The target is the beta subunit of archaeal translation initiation factor 2, or possibly one domain of it. The site combines a helical stretch near the start of its chain with cysteine-bearing loops and a strand near the end.

Target sequence: MKYEEMLKKGRDNLPNSVLNEDRFAIPKIRGHLQGNKTVLSNFLQIADTLGRNPDFMLKYILKELATPGEIKKPLVILGRKVGASKINEKVDSFAKKYVLCKICGKPETKLTKKNRIAFIKCNACGAKYSLN

The binder is an 86-residue minibinder with three helices, and it begins without a reliably predicted pose on the target.

Starting sequence: SKYYKLFRKLDYLLRVFERVRNSKDLNLLRAALKVFKKRVKVLKKLIKSGESEKFIYEFLEIFKAFRKKTKKHIKKVEKEIKKKNQ

Co-folded model of the target and the binder:
């Protein structure tokens, strides 16, 4: 049985209500410039939406933006001027790398560490795989 | 319907096969194979418990095929890696 035939047969057996997807949307970063710094007002909310430790997420974002920064609850302060679109780009990259299941694409995942190896466990499809 | 959660899972797994069928990443391929093996077991359990819906039998056949094709693809990718390492 050919690949396309198996997929068509599978989809034909699914109701339309299931074939309609819920789209996962990451909230856009909110913030303002203050002097030579960038103040983010909803970074912690975004980390919570992604189900990830905000310090872990911030470490990734700071490295990708090549800027220092810190959490000053409830805010995040970046050590230079950075536009929202560039920050959103790096949040999207973080989600692709650490949140979205590489197998099914769904965001219902957990990041766990065992014996110094990081794993993604997906509650949607049941996959578990190591991060490189 | 009482099958809504099952239908959602089956849809997700069709997408899994579509994503991994040409992958060269053995880690992802082995993860996908485990998912297909589990779904075969779950569908067989539903049949043994008395569920007789046509779609359950159809998806059992489909995921058996996905399991078989994924096993073959893993072997192919493993052979390709061995040739590169000669």
């Amino acid at each position: 049985m050919k690949y396309e035939e198996m997929l068509k047969k599978g989809r034909d057996n699914l109701p339309n209500s299931v074939l309609n997807e819920d789209r996962f949307a990451i909230p856009k970063i909110r913030g303002h410039l203050q002097g030579n710094k960038t103040v983010l007002s909803n970074f912690l909310q975004i980390a919570d939406t992604l189900g990830r430790n905000p310090d872990f997420m911030l470490k990734y974002i700071l490295k990708e933006l090549a800027t220092p920064g810190e959490i000053k609850k409830p805010l995040v302060i970046l050590g230079r001027k950075v536009g929202a679109s560039k920050i959103n780009e790096k949040v999207d990259s973080f989600a692709k790398k650490y949140v979205l299941c590489k197998i099914c694409g769904k965001p219902e995942t957990k990041l766990t560490k065992k014996n110094r190896i990081a794993f993604i466990k997906c509650n949607a499809c049941g996959a578990k795989y190591s991060l490189n | 319907s009482k099958y809504y959660k099952l239908f959602r899972k089956l849809d997700y797994l069709l997408r899994v096969f579509e994503r991994v069928r040409n992958s060269k990443d053995l880690n992802l391929l082995r993860a996908a194979l485990k998912v297909f093996k589990k779904r075969v077991k779950v569908l067989k359990k539903l049949i043994k418990s008395g569920e007789s819906e046509k779609f359950i039998y159809e998806f059992l056949e489909i995921f058996k095929a996905f399991r078989k094709k994924t096993k073959k693809h893993i072997k192919k990718v493993e052979k390709e890696i061995k040739k590169k390492n000669q």

All structures and outcomes here are computed, and none comes from an experiment. Each mutant changes the binder and is compared with the best design so far.

## Mutant 1

Phe7Tyr + Leu14Val, both in helix 1, comes out behind in the prediction. One change adds a hydroxyl to a ring and the other shortens a hydrophobic side chain. With no dependable pose before or after, contacts cannot explain the loss.

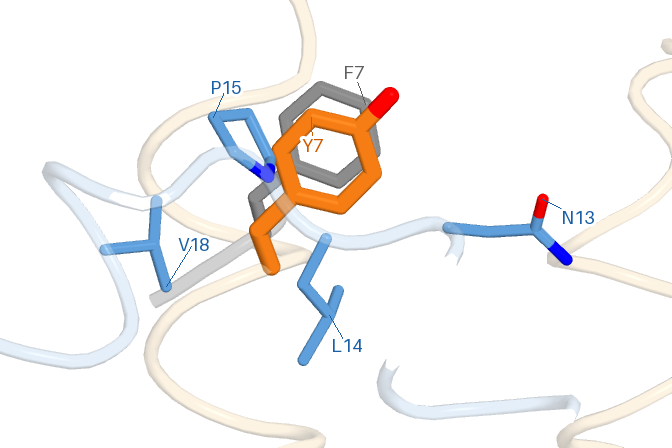
Phe7Tyr beside target Asn13, Leu14, Pro15 and Val18, with the old side chain gray, the new one orange and target residues blue. Only one of the repeated predictions is pictured each time, with dashes for its possible hydrogen bonds; the text follows the consensus of the predictions, so the two can differ.

## Mutant 2

With Val16Lys + Leu28Asp + Phe59Met, one change per helix, predicted binding is weaker. Two hydrophobic side chains become charged, which could be costly if they are buried, but the pose remains uncertain.

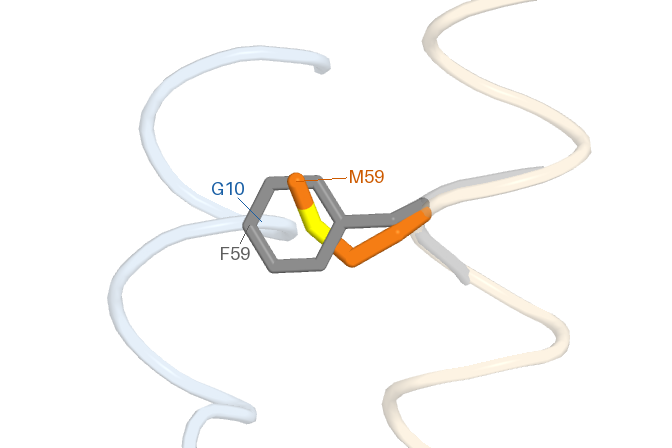
Phe59Met near target Gly10, with the old binder laid onto the new pose.

## Mutant 3

Tyr4Leu leaves predicted binding about level. The leucine, early in helix 1, just grazes target Val18, apparently too little to matter.

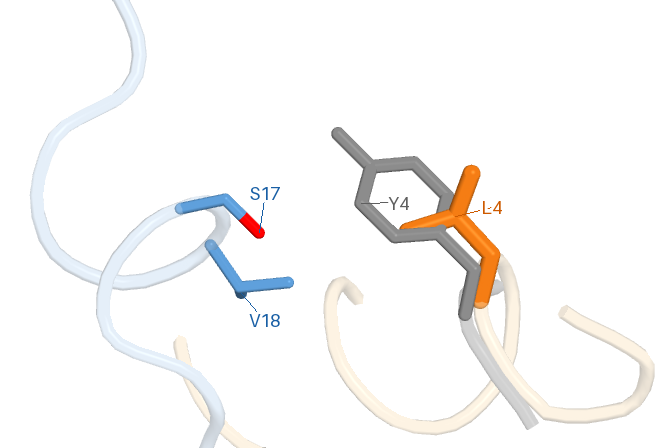
Tyr4Leu with target Ser17 and Val18.

## Mutant 4

Tyr4Ser + Asn27Glu + Lys37Glu makes no real difference to the prediction. Helix 1 loses a ring and helix 2 becomes more negative, without the binder settling into a clear position.

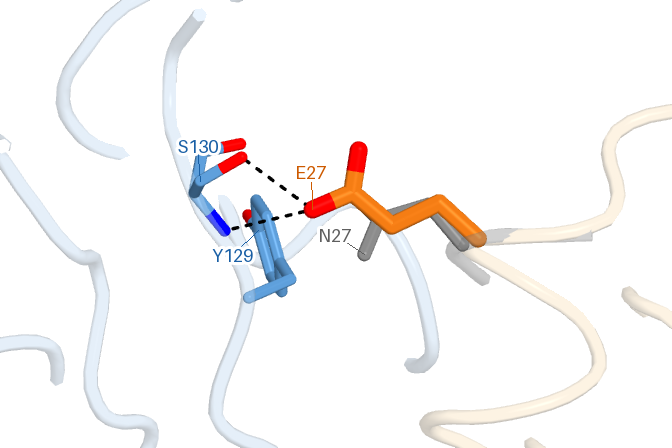
Asn27Glu near target Tyr129 and Ser130.

## Mutant 5

Leu14Ile + Glu58Met + Ile62Val falls behind in the prediction. Two hydrophobic side chains are reshaped, in helices 1 and 3, and a negative charge leaves helix 3. There is no trustworthy pose from which to assign blame.

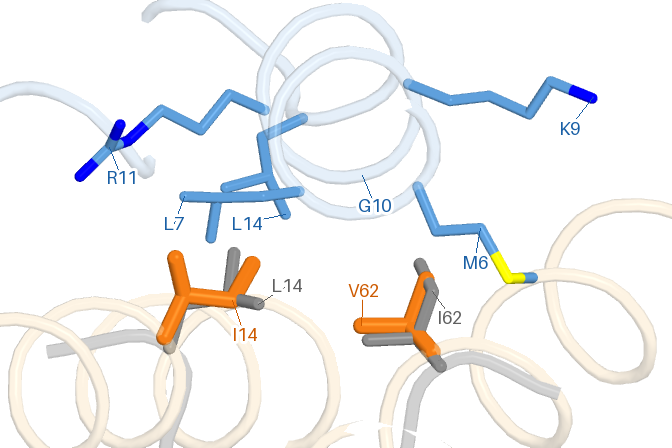
Leu14Ile and Ile62Val with target Met6, Leu7, Lys9, Gly10, Arg11 and Leu14.

## Mutant 6

For Asp11Arg + Phe66Val, predicted binding is weaker. A charge is reversed in helix 1 and a large ring removed from helix 3. Either could be responsible, as the placement is still unresolved.

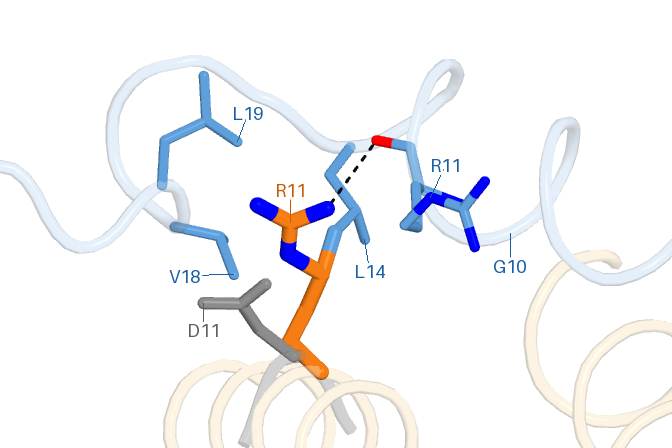
Asp11Arg near target Gly10, Arg11, Leu14, Val18 and Leu19.

## Mutant 7

Leu14Tyr comes out behind in the prediction. Valine and isoleucine here also belonged to losing mutants, though alongside other changes. Binder position 14 may prefer leucine's shape, but no firm pose supports that inference. The starting design remains the best design so far.

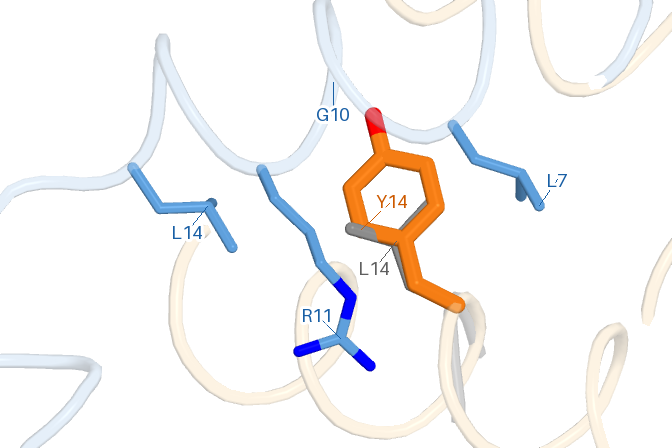
Leu14Tyr with target Leu7, Gly10, Arg11 and Leu14.

## Mutant 8

Lys69Phe gives stronger predicted binding and is carried forward. The lysine had no reliable placement against the target, whereas the phenylalanine packs against target Tyr3. Replacing a flexible, charged side chain with a ring plausibly helps seat helix 3 on this aromatic patch.

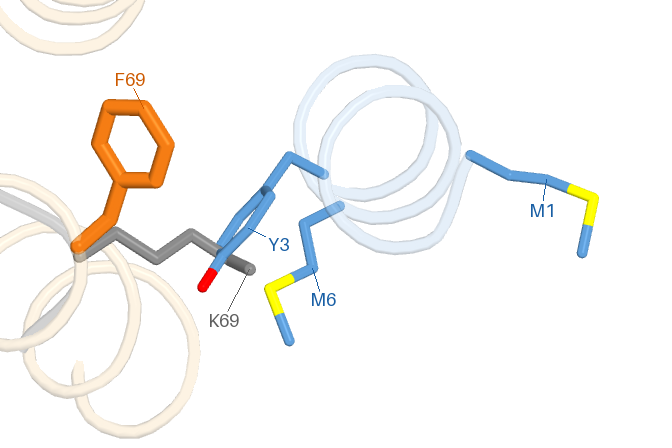
Lys69Phe beside target Met1, Tyr3 and Met6.

## Mutant 9

Val16Ala + Asp25Asn + Asn27Asp comes out far ahead in the prediction, and all three changes are kept. In helix 1, the valine touched target Ile103, Cys104 and Cys125; alanine retains the first two. Binder position 25, in a loop, has no lasting contact either way. In helix 2, Asp27 keeps a hydrogen bond to target Ser130 but lacks the asparagine's bond to that residue's backbone.

Elsewhere, binder Val20 now meets target Ile103, and binder Phe59 meets target Asn13. The smaller alanine may let the binder settle more snugly, but no single change can be credited.

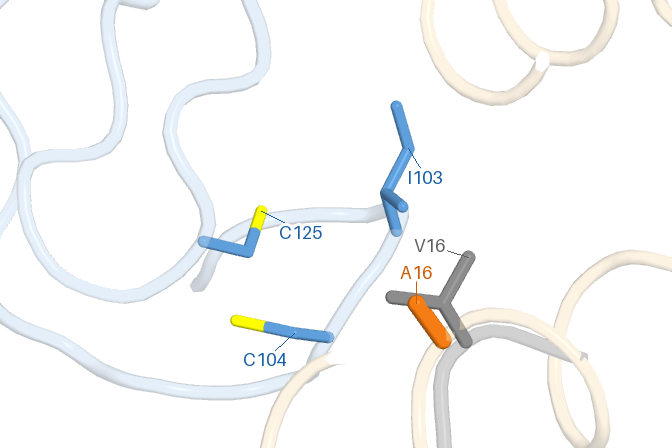
Val16Ala against target Ile103, Cys104 and Cys125.

## Mutant 10

Asp11Leu has about the same predicted binding and is not kept. Like the aspartate, leucine lies against target Leu14 and Val18, and it also reaches target Leu19. That hydrophobic gain may be offset as binder Arg8 leaves target Val18 and binder Phe59 leaves target Asn13.

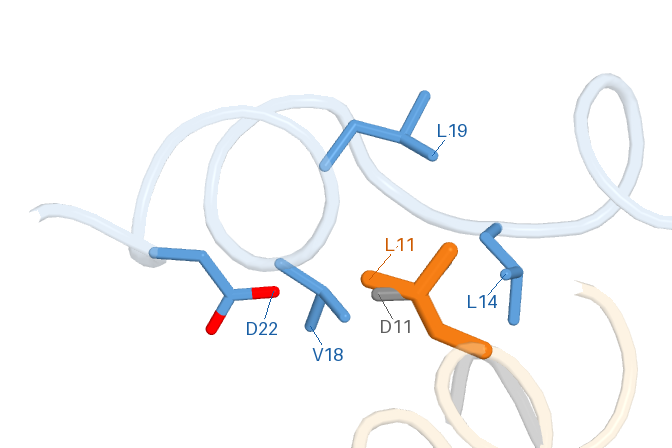
Asp11Leu with target Leu14, Val18, Leu19 and Asp22.

## Mutant 11

Leu13Phe weakens predicted binding. This helix 1 position trades contact with target Cys125 for target Ile103 and Cys104. New hydrogen bonds reach the backbone of target Lys102 and Ser130, but binder Lys9 and Tyr12 both lose target Ala124, and binder Ala16 loses target Cys104. The ring may be too bulky, displacing the helix along the cysteine loops.

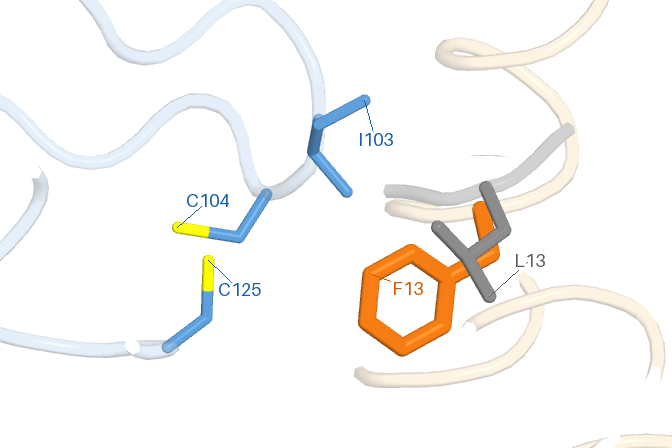
Leu13Phe near target Ile103, Cys104 and Cys125.

## Mutant 12

With Ala31Thr, predicted binding is weaker. The alanine in helix 2 only brushed target Ile103, Lys128 and Tyr129, while threonine packs against target Ile103 and Ala127. However, binder Asp27 loses its hydrogen bond to target Ser130, binder Arg19 leaves target Ile103, and binder Phe66 leaves target Tyr3. A branched side chain may act as a wedge here, gaining local contact at the expense of the wider fit.

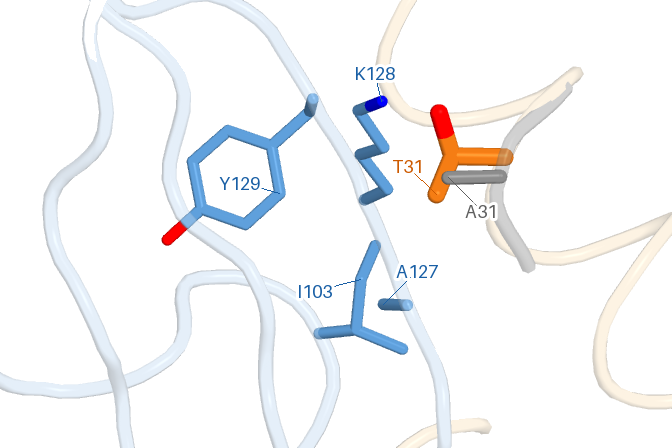
Ala31Thr with target Ile103, Ala127, Lys128 and Tyr129.

## Mutant 13

Leu28Glu + Ile62Leu comes out far behind in the prediction. In helix 2, Leu28 rested on target Lys102, Ile103 and Tyr129; glutamate loses the tyrosine. In helix 3, position 62 touches target Met6 either way. Binder Val20 also leaves target Ile103, binder Glu58 leaves target Lys9, and the hydrogen bond to target Ser130 disappears. Placing a charge on a largely hydrophobic patch is the likelier cause, although neither change is tested alone.

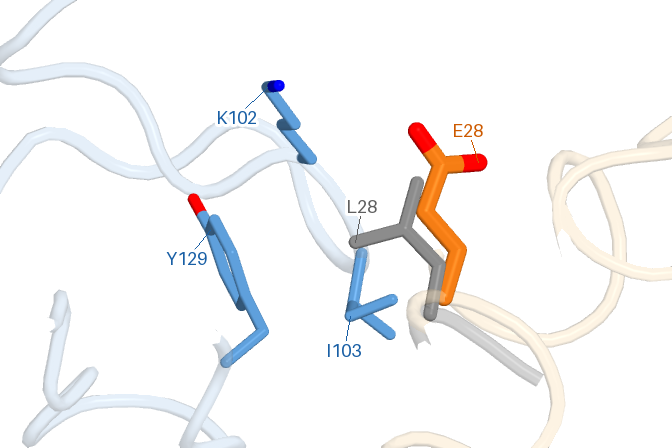
Leu28Glu against target Lys102, Ile103 and Tyr129.

## Mutant 14

For Leu13Gly + His73Arg, predicted binding is stronger, making this the best design so far. Glycine gives up the leucine's contact with target Cys125, and binder Tyr12 picks it up. Binder Ala31 now packs on target Ile103, binder Arg19 exchanges target Ile103 for Gly105, and binder Ala16 loses target Cys104. Position 73, in helix 3, makes no steady contact before or after.

Together with Leu13Phe, this suggests that less bulk at position 13 suits the cysteine loops, even though glycine usually destabilizes helices. The arginine could also contribute indirectly.

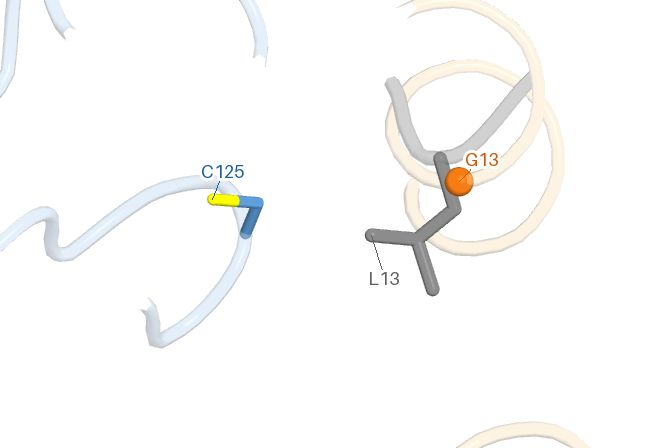
Leu13Gly near target Cys125.

## Mutant 15

Phe59Gln leaves the prediction essentially unchanged and is not adopted. The ring in helix 3 lay over target Gly10, Asn13 and Leu14. Glutamine instead hydrogen-bonds to target Asn13 and the backbone of target Gly10, while binder Leu10 gains contact with target Leu14. Polar bonds seem able to stand in for packing here.

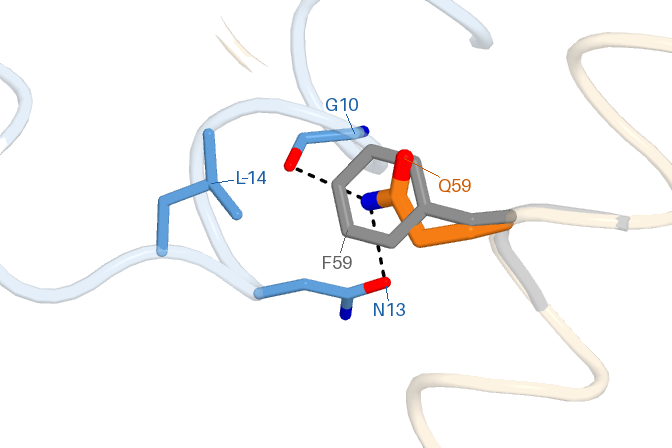
Phe59Gln with target Gly10, Asn13 and Leu14.

## Mutant 16

Arg8Lys + Arg21Glu + Phe59Ile comes out behind in the prediction. Binder Arg8 packed on target Val18 and formed a salt bridge with target Glu21; lysine scarcely reaches either. Binder Arg21 lay on target Tyr3 and paired with target Glu4; glutamate does neither and may be repelled. Ile59 keeps only target Asn13. Losing both of these helix 1 salt bridges is a plausible cause, though the three changes cannot be separated.

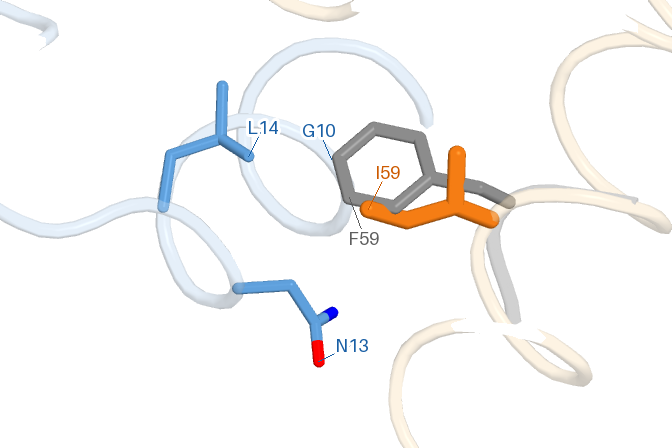
Phe59Ile beside target Gly10, Asn13 and Leu14.

## Mutant 17

With Glu53Pro, predicted binding holds about steady, and the change is set aside. Neither side chain has a stable target contact, and the loop before helix 3 apparently tolerates proline's rigidity.

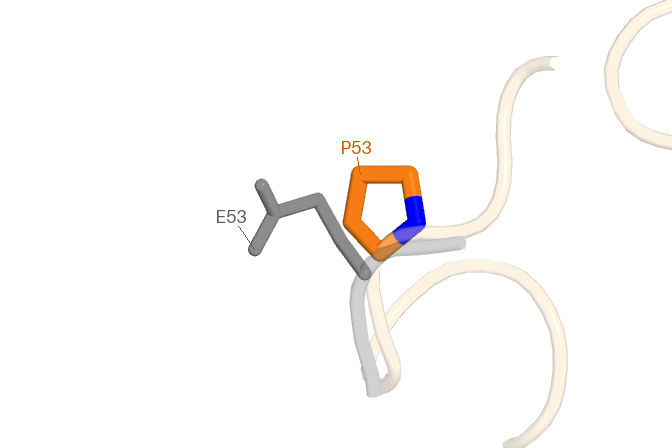
Glu53Pro, with no target residue close enough to be drawn.

## Mutant 18

Phe7Gln + Phe59Asn + Phe69His comes out roughly even in the prediction and is not kept. Gln7 preserves the ring's contacts with target Leu14, Pro15 and Val18. Asn59 only skims its predecessor's partners, and His69 loses target Tyr3, as does binder Phe66. The contacts do not explain why this costs so little, but Phe69 seems less essential now than its earlier gain implied.

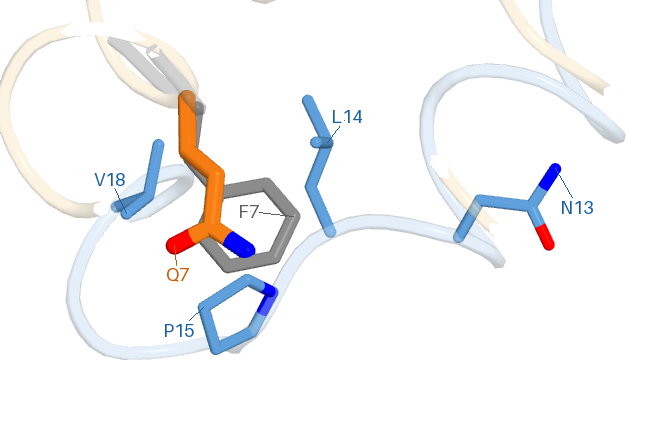
Phe7Gln with target Asn13, Leu14, Pro15 and Val18.

## What the target asks of a binder

The overall best is mutant 14, carrying Leu13Gly + Val16Ala + Asp25Asn + Asn27Asp + Lys69Phe + His73Arg. It comes out far ahead of the start in the prediction, with a confidently modelled interface.

Final sequence: SKYYKLFRKLDYGLRAFERVRNSKNLDLLRAALKVFKKRVKVLKKLIKSGESEKFIYEFLEIFKAFRKFTKKRIKKVEKEIKKKNQ

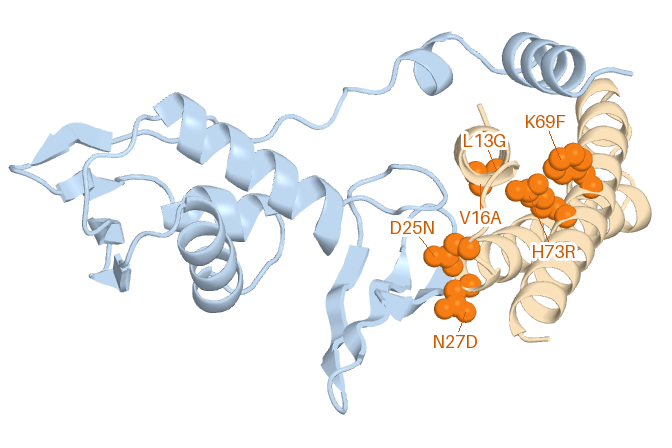
The final complex, with the target pale blue, the binder pale orange and side chains that differ from the start as orange spheres.

The predictions favor a binder that spans both parts of the site. Against the target's helical stretch, binder Leu14, Phe17 and Phe66 supply hydrophobic packing around target Leu7, and the two rings join binder Phe69 at target Tyr3. Binder Arg8, Glu18 and Arg21 form salt bridges with target Glu21, Arg11 and Glu4, respectively. Binder positions 7 and 59 tolerate either a ring or an amide, and position 11 takes aspartate or leucine.

Against the cysteine loops and strand, the predictions favor small residues at binder positions 13, 16 and 31. Around them, binder Tyr12 and Val35 cover target Cys125, binder Val20 and Leu28 cover target Ile103, and binder Asp27 hydrogen-bonds to target Ser130.

The clearest things to avoid are added bulk at binder positions 13 and 31 and tyrosine at 14. On the weaker evidence of combined changes, the predictions also disfavor an acidic residue at binder position 28 and the loss of the arginines at 8 and 21.